Our starting design is a nanobody that sits against a largely helical patch of its target, the MlaB component of a Streptomyces Mla ABC-type transporter, and holds on mostly through CDR3.

Here is the target: MSPEPARPRPAAAAPVPAGPRLDVYPLTGRRGFRAAGEVSLPTRVIWERALERAVREGEDVYYLELSALTFVDVAGAGVLADAARSLGEGRRLVLHRPPGSLPRVLDLLWPGLAGIEVSAS

And here is the starting nanobody: QVQLAETGGGLVQPGGARTLSCAASESIPRLLLRGWYRQAPGKPRELVAEIDFRGKLKYGDSLKGRFTISRDNAANTVNLQMNNLAPEDTALYYCNALLIEGGRILDYWGQGTQVTVSS

Computed backbone of the complex, before any changes:
Amino acid sequence: MSPEPARPRPAAAAPVPAGPRLDVYPLTGRRGFRAAGEVSLPTRVIWERALERAVREGEDVYYLELSALTFVDVAGAGVLADAARSLGEGRRLVLHRPPGSLPRVLDLLWPGLAGIEVSAS
Amino acid sequence: QVQLAETGGGLVQPGGARTLSCAASESIPRLLLRGWYRQAPGKPRELVAEIDFRGKLKYGDSLKGRFTISRDNAANTVNLQMNNLAPEDTALYYCNALLIEGGRILDYWGQGTQVTVSS
């Protein structure tokens, strides 16, 4: 796997951790969060908690800004699928600029999944 | 690590046909799909065709049945037959493989092969 171009790290970050990281930030001006980093086994609890919050909040549309997400494993995609299934009728999660592999995996492994919309912009 | 190599690009006259081929450097266990995408200058990359692990086919909407994807598992290749080519089909064509390894979703891309349809 080729390395990605370098990107700035948060100024308050401790020394580079040995394992993967996931940071979740609430969005300003809309209901949702931004996720940055990697969804994998070491970060799964963080991802699960963010999506549990998304399901619990009673909004028609909940935004997930994913442009800074560098990686999502199959189990992480499954957490998202389960969250979408847990939504009430008329509710959806909007994935804003997800890693391109994520919508493709969702379509392949969770066909016909309601409650997810992908936004290219 | 899997490497993908596209062949078959080049200059073609309008109304012509061309077959692109994509070889993978090794057999791909746990393959989810193989596909073709294209990108014209100043435009986003768009789906041309894909074939998933079940053999189900999917084509880009803009292509209206002119393109056919096929797979040769023995040769470890996927091919794209393109018919009735028009100048708007001019683009860099990339092959792609999506797979799972160790629970991770891995997304491999070739370097691309140029198809140019001249008037």
């Amino acid at each position: 796997m080729s390395p990605e171009p370098a990107r700035p790290r948060p100024a308050a970050a401790a020394p580079v951790p040995a394992g993967p990281r996931l940071d979740v930030y609430p969005l300003t001006g809309r209901r949702g969060f931004r996720a940055a980093g990697e969804v994998s086994l070491p970060t799964r609890v963080i991802w699960e908690r963010a999506l549990e919050r998304a399901v619990r909040e009673g909004e028609d549309v909940y935004y997930l800004e994913l442009s800074a997400l560098t990686f999502v494993d199959v189990a992480g995609a499954g957490v998202l699928a389960d969250a979408a299934r847990s939504l009430g009728e008329g509710r959806r999660l909007v994935l804003h600029r997800p890693p391109g592999s994520l919508p493709r995996v969702l379509d392949l492994l969770w066909p016909g999944l309601a409650g997810i919309e992908v936004s290219a912009s | 690590q899997v490497q993908l190599a596209e062949t078959g690009g080049g200059l073609v006259q309008p109304g012509g046909a061309r077959t692109l081929s994509c070889a993978a450097s090794e057999s791909i266990p746990r393959l989810l799909l193989r596909g073709w995408y294209r990108q014209a200058p100043g435009k986003p990359r768009e789906l041309v065709a894909e074939i998933d692990f079940r053999g189900k086919l999917k084509y880009g909407d803009s292509l209206k049945g002119r393109f056919t994807i096929s797979r040769d598992n023995a040769a470890n290749t996927v091919n794209l037959q393109m018919n009735n080519l028009a100048p708007e089909d001019t683009a860099l064509y990339y092959c792609n493989a999506l797979l799972i390894e160790g629970g991770r979703i891995l997304d491999y891309w070739g370097q691309g092969t140029q198809v140019t349809v001249s008037s």

All the structures and binding outcomes we will discuss are computed, and none is measured. Residues are numbered sequentially along each chain, not by an antibody scheme.

The binder's L32 and L33 in CDR1, with D52 in CDR2, gather around target L108. In CDR3, I100 rests on target V74, G103 makes a backbone-to-backbone hydrogen bond with that valine, and I105 nestles against target D73, V74 and V105. Binder L98 lies on target S101 and R104, and that arginine also forms a hydrogen bond with binder N96 and a salt bridge with binder D107. The binder has its own R104, which pairs with target E38 and leans on target F71. Each step makes its swaps on the running best, initially this design.

We begin with L32S in CDR1 and I100M in CDR3, and the design ranks far worse. It cannot be placed reliably on the target, so we have no new contacts to read. Serine removes much of the greasy surface that met target L108, and methionine puts a flexible chain beside target V74. Either could contribute.

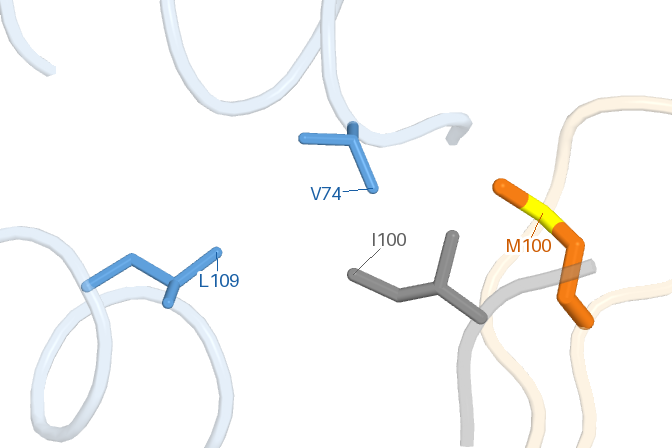
I100M is overlaid on the earlier pose near target V74 and L109, with the old side chain gray, the new one orange and target residues blue. Only one of the repeated predictions is pictured each time, with dashes for its possible hydrogen bonds; a bond that most other predictions lack is treated as absent in the text.

Next come D52Y and R54K in CDR2, which are predicted to diminish binding sharply. D52 lay against target L108, while R54 only grazed it. The variant's position is uncertain; perhaps tyrosine is too bulky for the aspartate's space.

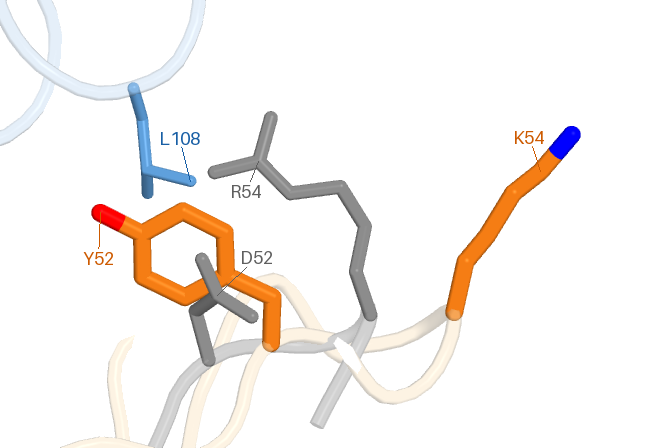
D52Y and R54K appear beside target L108.

With L32I and I105L, the modelled interaction gets much weaker. The original residues touched target L108 and the patch of D73, V74 and V105, respectively, and now no dependable arrangement emerges. Both swaps preserve size and greasiness, which suggests that branching matters at one site or both.

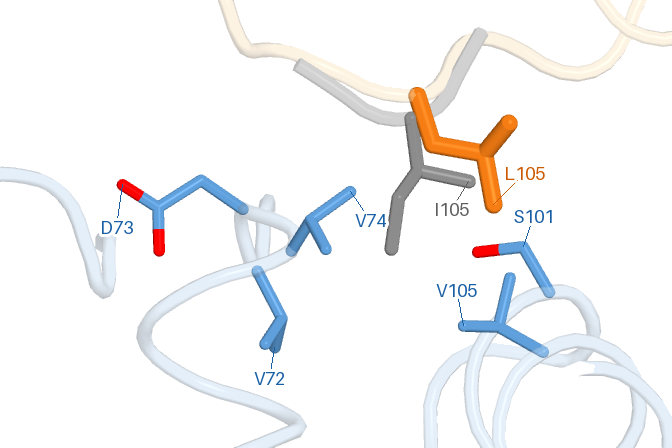
I105L is overlaid on the earlier pose near target D73, V74 and V105.

Step four pairs L33G with D52Y and ranks far worse. Both positions had met target L108, and the variant finds no clear seat. Tyrosine at 52 has now appeared in two losses, but removing the side chain at 33 could also be responsible.

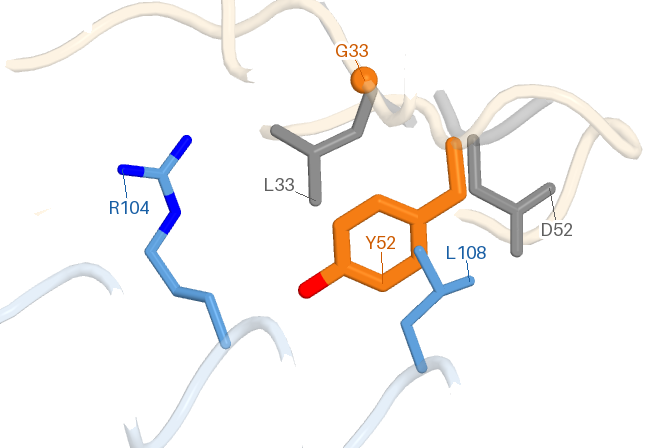
D52Y and L33G are shown with target R104 and L108.

In CDR3, I105E and L106M are predicted to diminish binding greatly. L106 had no lasting contact, whereas I105 lay against target valines and D73. The new geometry is unresolved, but a glutamate there would plausibly bury a charge close to another negative one.

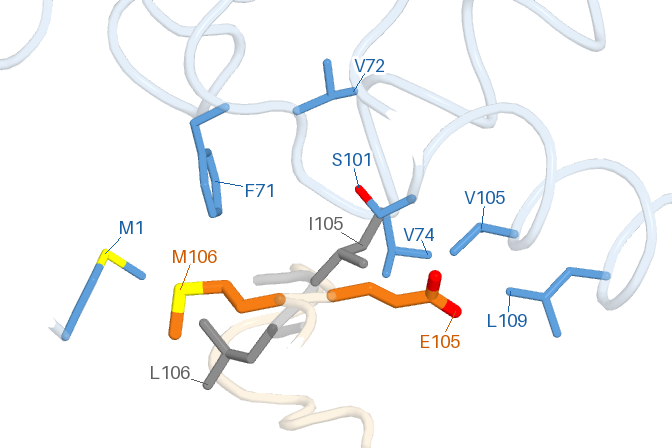
I105E and L106M are overlaid on the earlier pose near target F71, V74 and V105.

Now take binder L98D and R104V, which rank far worse. Aspartate replaces the leucine lying on target S101 and R104, and valine cannot form the salt bridge to target E38. We might imagine the aspartate pairing with the target's arginine, but there is no trustworthy complex to support that.

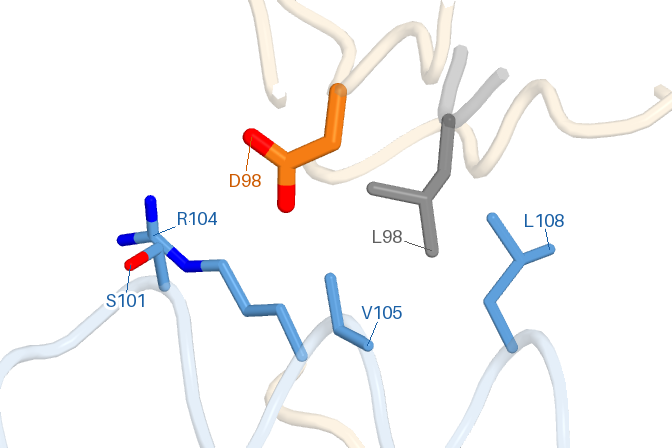
L98D appears with target S101, R104, V105 and L108.

N96V with L98K makes the modelled interaction far weaker. Both original residues engaged target R104. The variant has no settled placement, though the chemistry offers a guess: valine's side chain cannot hydrogen-bond, and lysine brings positive charge toward an arginine.

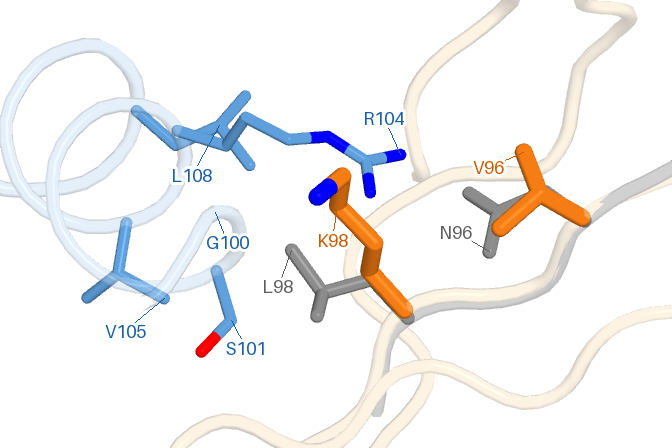
L98K and N96V are overlaid on the earlier pose near target S101, R104 and V105.

Step eight, binder G103P and R104K, ranks much worse. How it would dock is unclear. Proline restricts the backbone and lacks an amide hydrogen, so it may disrupt the bond to target V74, while lysine may reach target E38 differently from arginine.

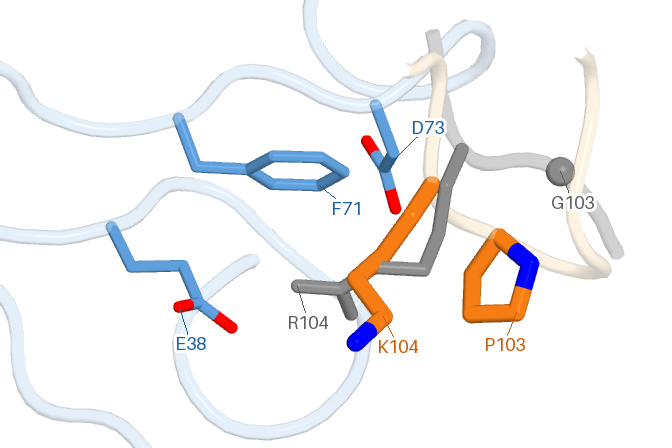
Binder R104K and G103P are overlaid on the earlier pose near target E38, F71 and D73.

For binder L98N and R104M, the prediction is greatly diminished binding. A small polar group replaces the leucine against target S101 and R104, and the charge that paired with target E38 disappears. With no reliable structure and both swaps made together, we cannot divide the blame.

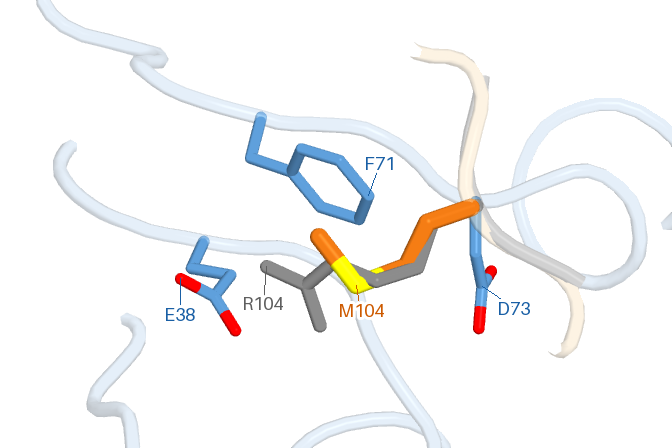
Binder R104M is overlaid on the earlier pose near target E38, F71 and D73.

Combining K58S in CDR2 with L98F also ranks far worse, and leaves the binder's position in doubt. K58 had no regular partner, so suspicion falls on fitting a rigid ring against target S101 and R104, although L98F is not tested alone.

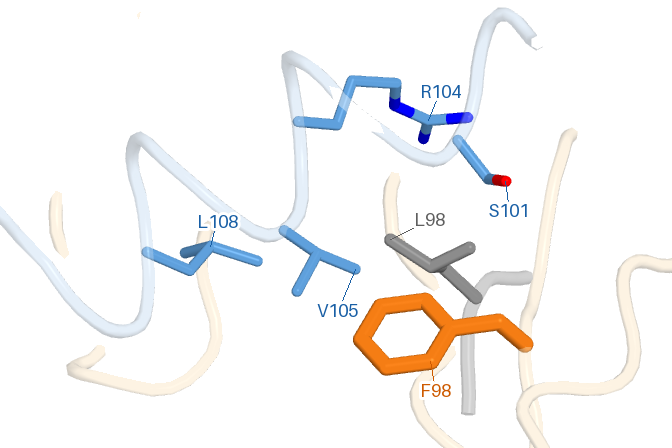
L98F is overlaid on the earlier pose near target S101, R104, V105 and L108.

Step eleven is I100M by itself, and it ranks worse. Isoleucine rested on target V74, and with methionine no convincing fit is found. In this background, the stiffer, branched side chain may help steady the loop. Our running best is still the starting design.

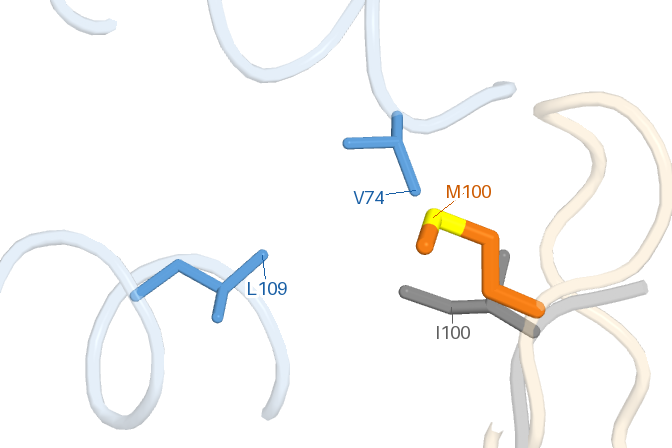
I100M is shown with target V74 and L109.

Then we have L31P in CDR1 and L57K in CDR2, which are predicted to boost binding greatly. Neither position touches the target consistently, before or after, though binder D107 now settles against target S101. The contacts do little to explain so large a gain. Proline may shape the loop, or lysine may suit an exposed site. Both swaps carry forward into the new running best.

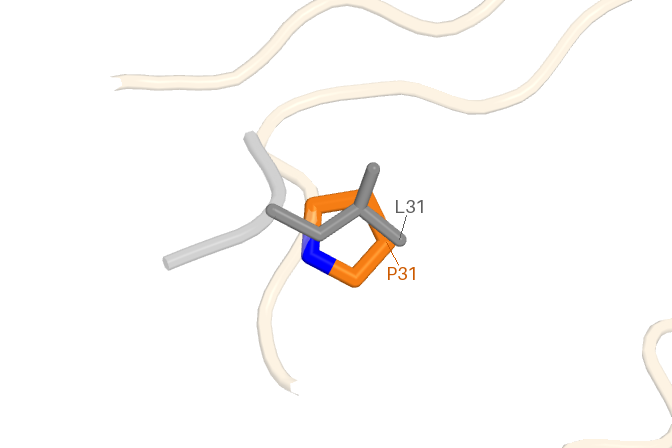
L31P is shown with no target residue near enough to draw.

On that background, L32S ranks better and joins the running best. The leucine was by now only brushing target V105, L108 and L109, and serine just skims L108. Around it, binder P31 comes to rest on target L108 and L109, and binder Y37 gains a hydrogen bond to target R104. Binder L33 lets go of target L108, and binder D107 of target S101. The smaller residue plausibly makes room for the proline to reach the target's leucines.

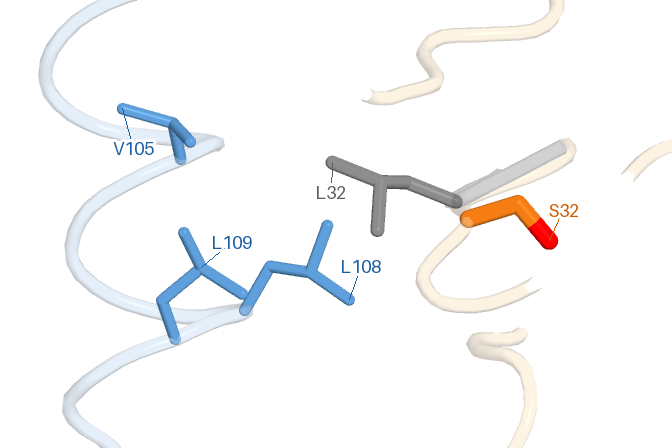
L32S appears with target V105, L108 and L109.

Binder R104N with I105H makes the modelled interaction much weaker. The arginine at this stage only grazes target V74, and asparagine makes similarly light contact. Histidine keeps target V105 and hydrogen-bonds to the backbone of target V72, but gives up isoleucine's fit against D73 and V74. Binder I100 gains target L108, while binder L98 loses target S101. The new polar bond seems a poor trade for close hydrophobic packing.

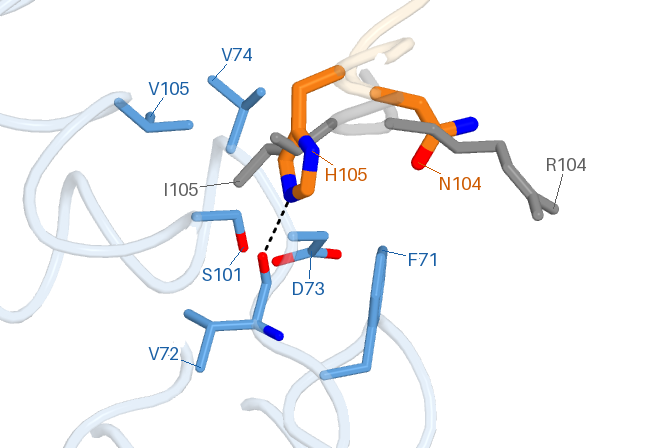
Binder I105H and R104N are shown with target F71, V72, D73, V74 and V105.

Step fifteen, L33T, leaves the ranking about the same. Leucine lay against target R104, whereas threonine only brushes R104 and L108. Meanwhile, target D107 gains a salt bridge with binder K58 and is relieved of a nearby like charge, binder E50. These effects may cancel, and the running best keeps L33.

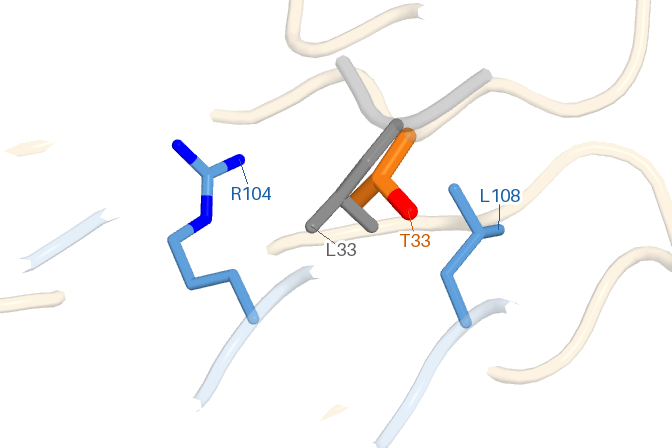
L33T appears beside target R104 and L108.

With R54Y and G103H, the design ranks far worse. In the running best, R54 hydrogen-bonds to the backbone of target L108, and tyrosine holds no lasting contact. Histidine preserves the backbone bond to target V74. Binder L33 regains target L108, and the same favorable charge changes appear around target D107, but they are not enough. The lost arginine bond or strain from replacing glycine could account for this.

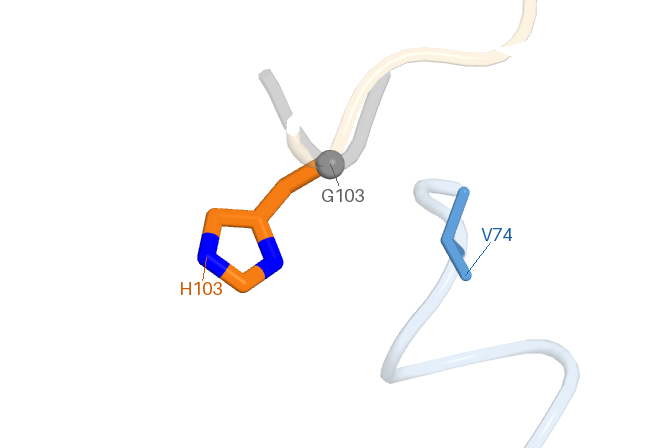
G103H is shown beside target V74.

Next, L99Y and I100M together are predicted to boost binding, and both enter the running best. Position 99 has no steady partner either way. Methionine keeps isoleucine's contacts with target V74 and L109 and reaches L108 as well. Binder L33 returns to target L108, binder D107 returns to target S101, and binder E50 no longer sits close to target D107. Against that, binder Y37 loses its bond to target R104, and binder L98 leaves target S101.

Remember that I100M alone ranked worse on the starting design. Its extra reach may pay off only with the altered CDR1, or with tyrosine next door, or the tyrosine may supply the gain itself.

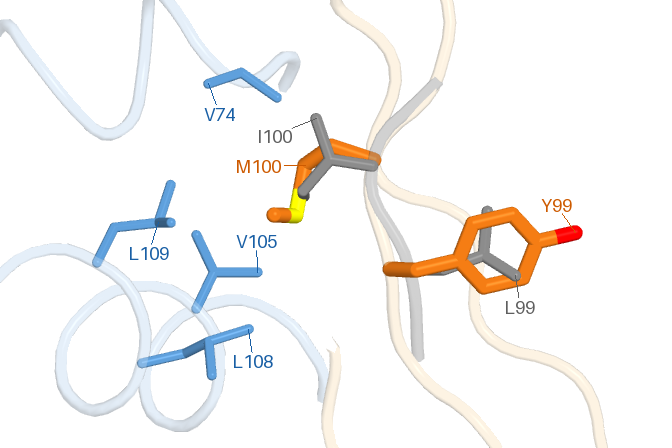
I100M and L99Y appear with target V74, V105, L108 and L109.

M100I with G103F makes the modelled interaction weaker. Isoleucine holds target V74 and L109 but loses L108, as does binder L33, while binder L98 recovers target S101. Phenylalanine retains the backbone bond to target V74. This fits the idea that covering L108 is useful, though replacing glycine may carry its own cost.

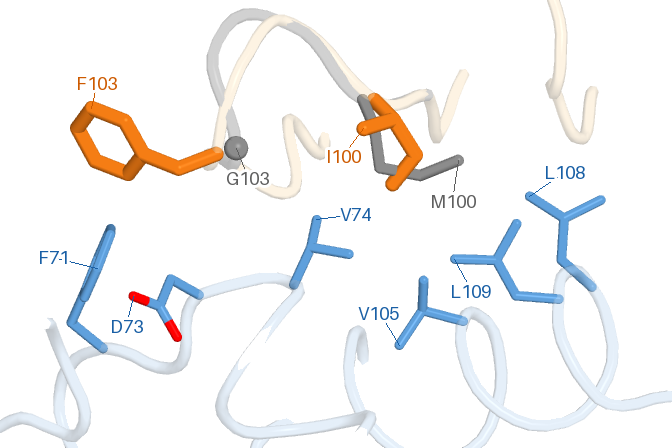
M100I and G103F are shown with target F71, V74, L108 and L109.

Step nineteen, P31G and I105F, ranks far worse. Proline had rested on target L108 and L109, and isoleucine on target D73, V74 and V105; the variant cannot be positioned with confidence. Glycine may loosen CDR1, and phenylalanine may overfill the isoleucine's niche.

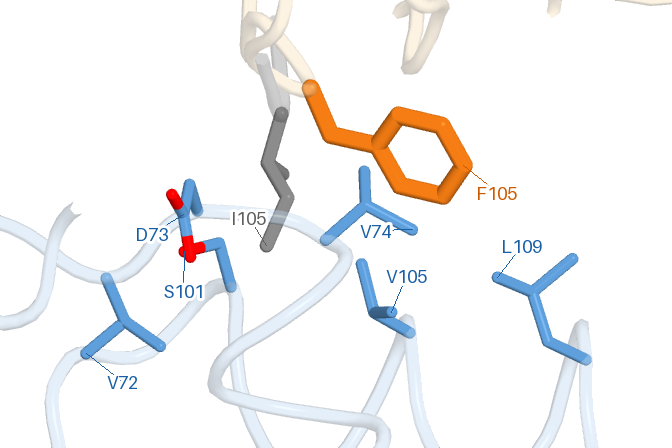
I105F is overlaid on the earlier pose near target D73, V74 and V105.

The best design overall is therefore the one from step seventeen, carrying L31P, L32S, L57K, L99Y and I100M. It ranks far better than the start, and its interface is predicted with confidence.

Here is its sequence: QVQLAETGGGLVQPGGARTLSCAASESIPRPSLRGWYRQAPGKPRELVAEIDFRGKKKYGDSLKGRFTISRDNAANTVNLQMNNLAPEDTALYYCNALYMEGGRILDYWGQGTQVTVSS

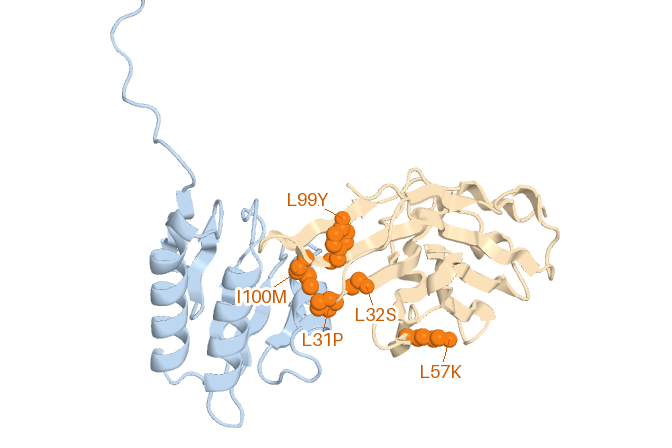
The whole final complex has the target in pale blue and the binder in pale orange, with side chains that differ from the start as orange spheres.

So what does this target want from a binder? The predictions favor a close hydrophobic cover over target V74, V105, L108 and L109. Binder P31, L33, F53 and M100 surround L108, with a small serine at 32 preferred once P31 and K57 are present. Methionine at 100 likewise depends on its setting, while position 33 tolerates threonine. Isoleucine at binder 105 and leucine at 98 complete the cover. Every variant that changes either ranks far worse, though always with a second swap alongside.

Around that core, the predictions favor keeping the polar anchors: binder N96 and D107 facing target R104, binder R54 bonding to the backbone of target L108, and glycine at binder 103 bonding through its backbone to target V74. They argue against charged, polar or aromatic replacements at binder 98 and 105, and against proline or large rings at 103. They also favor looking beyond the direct contacts, since the largest predicted gain comes from positions that have no steady hold on the target when they are swapped.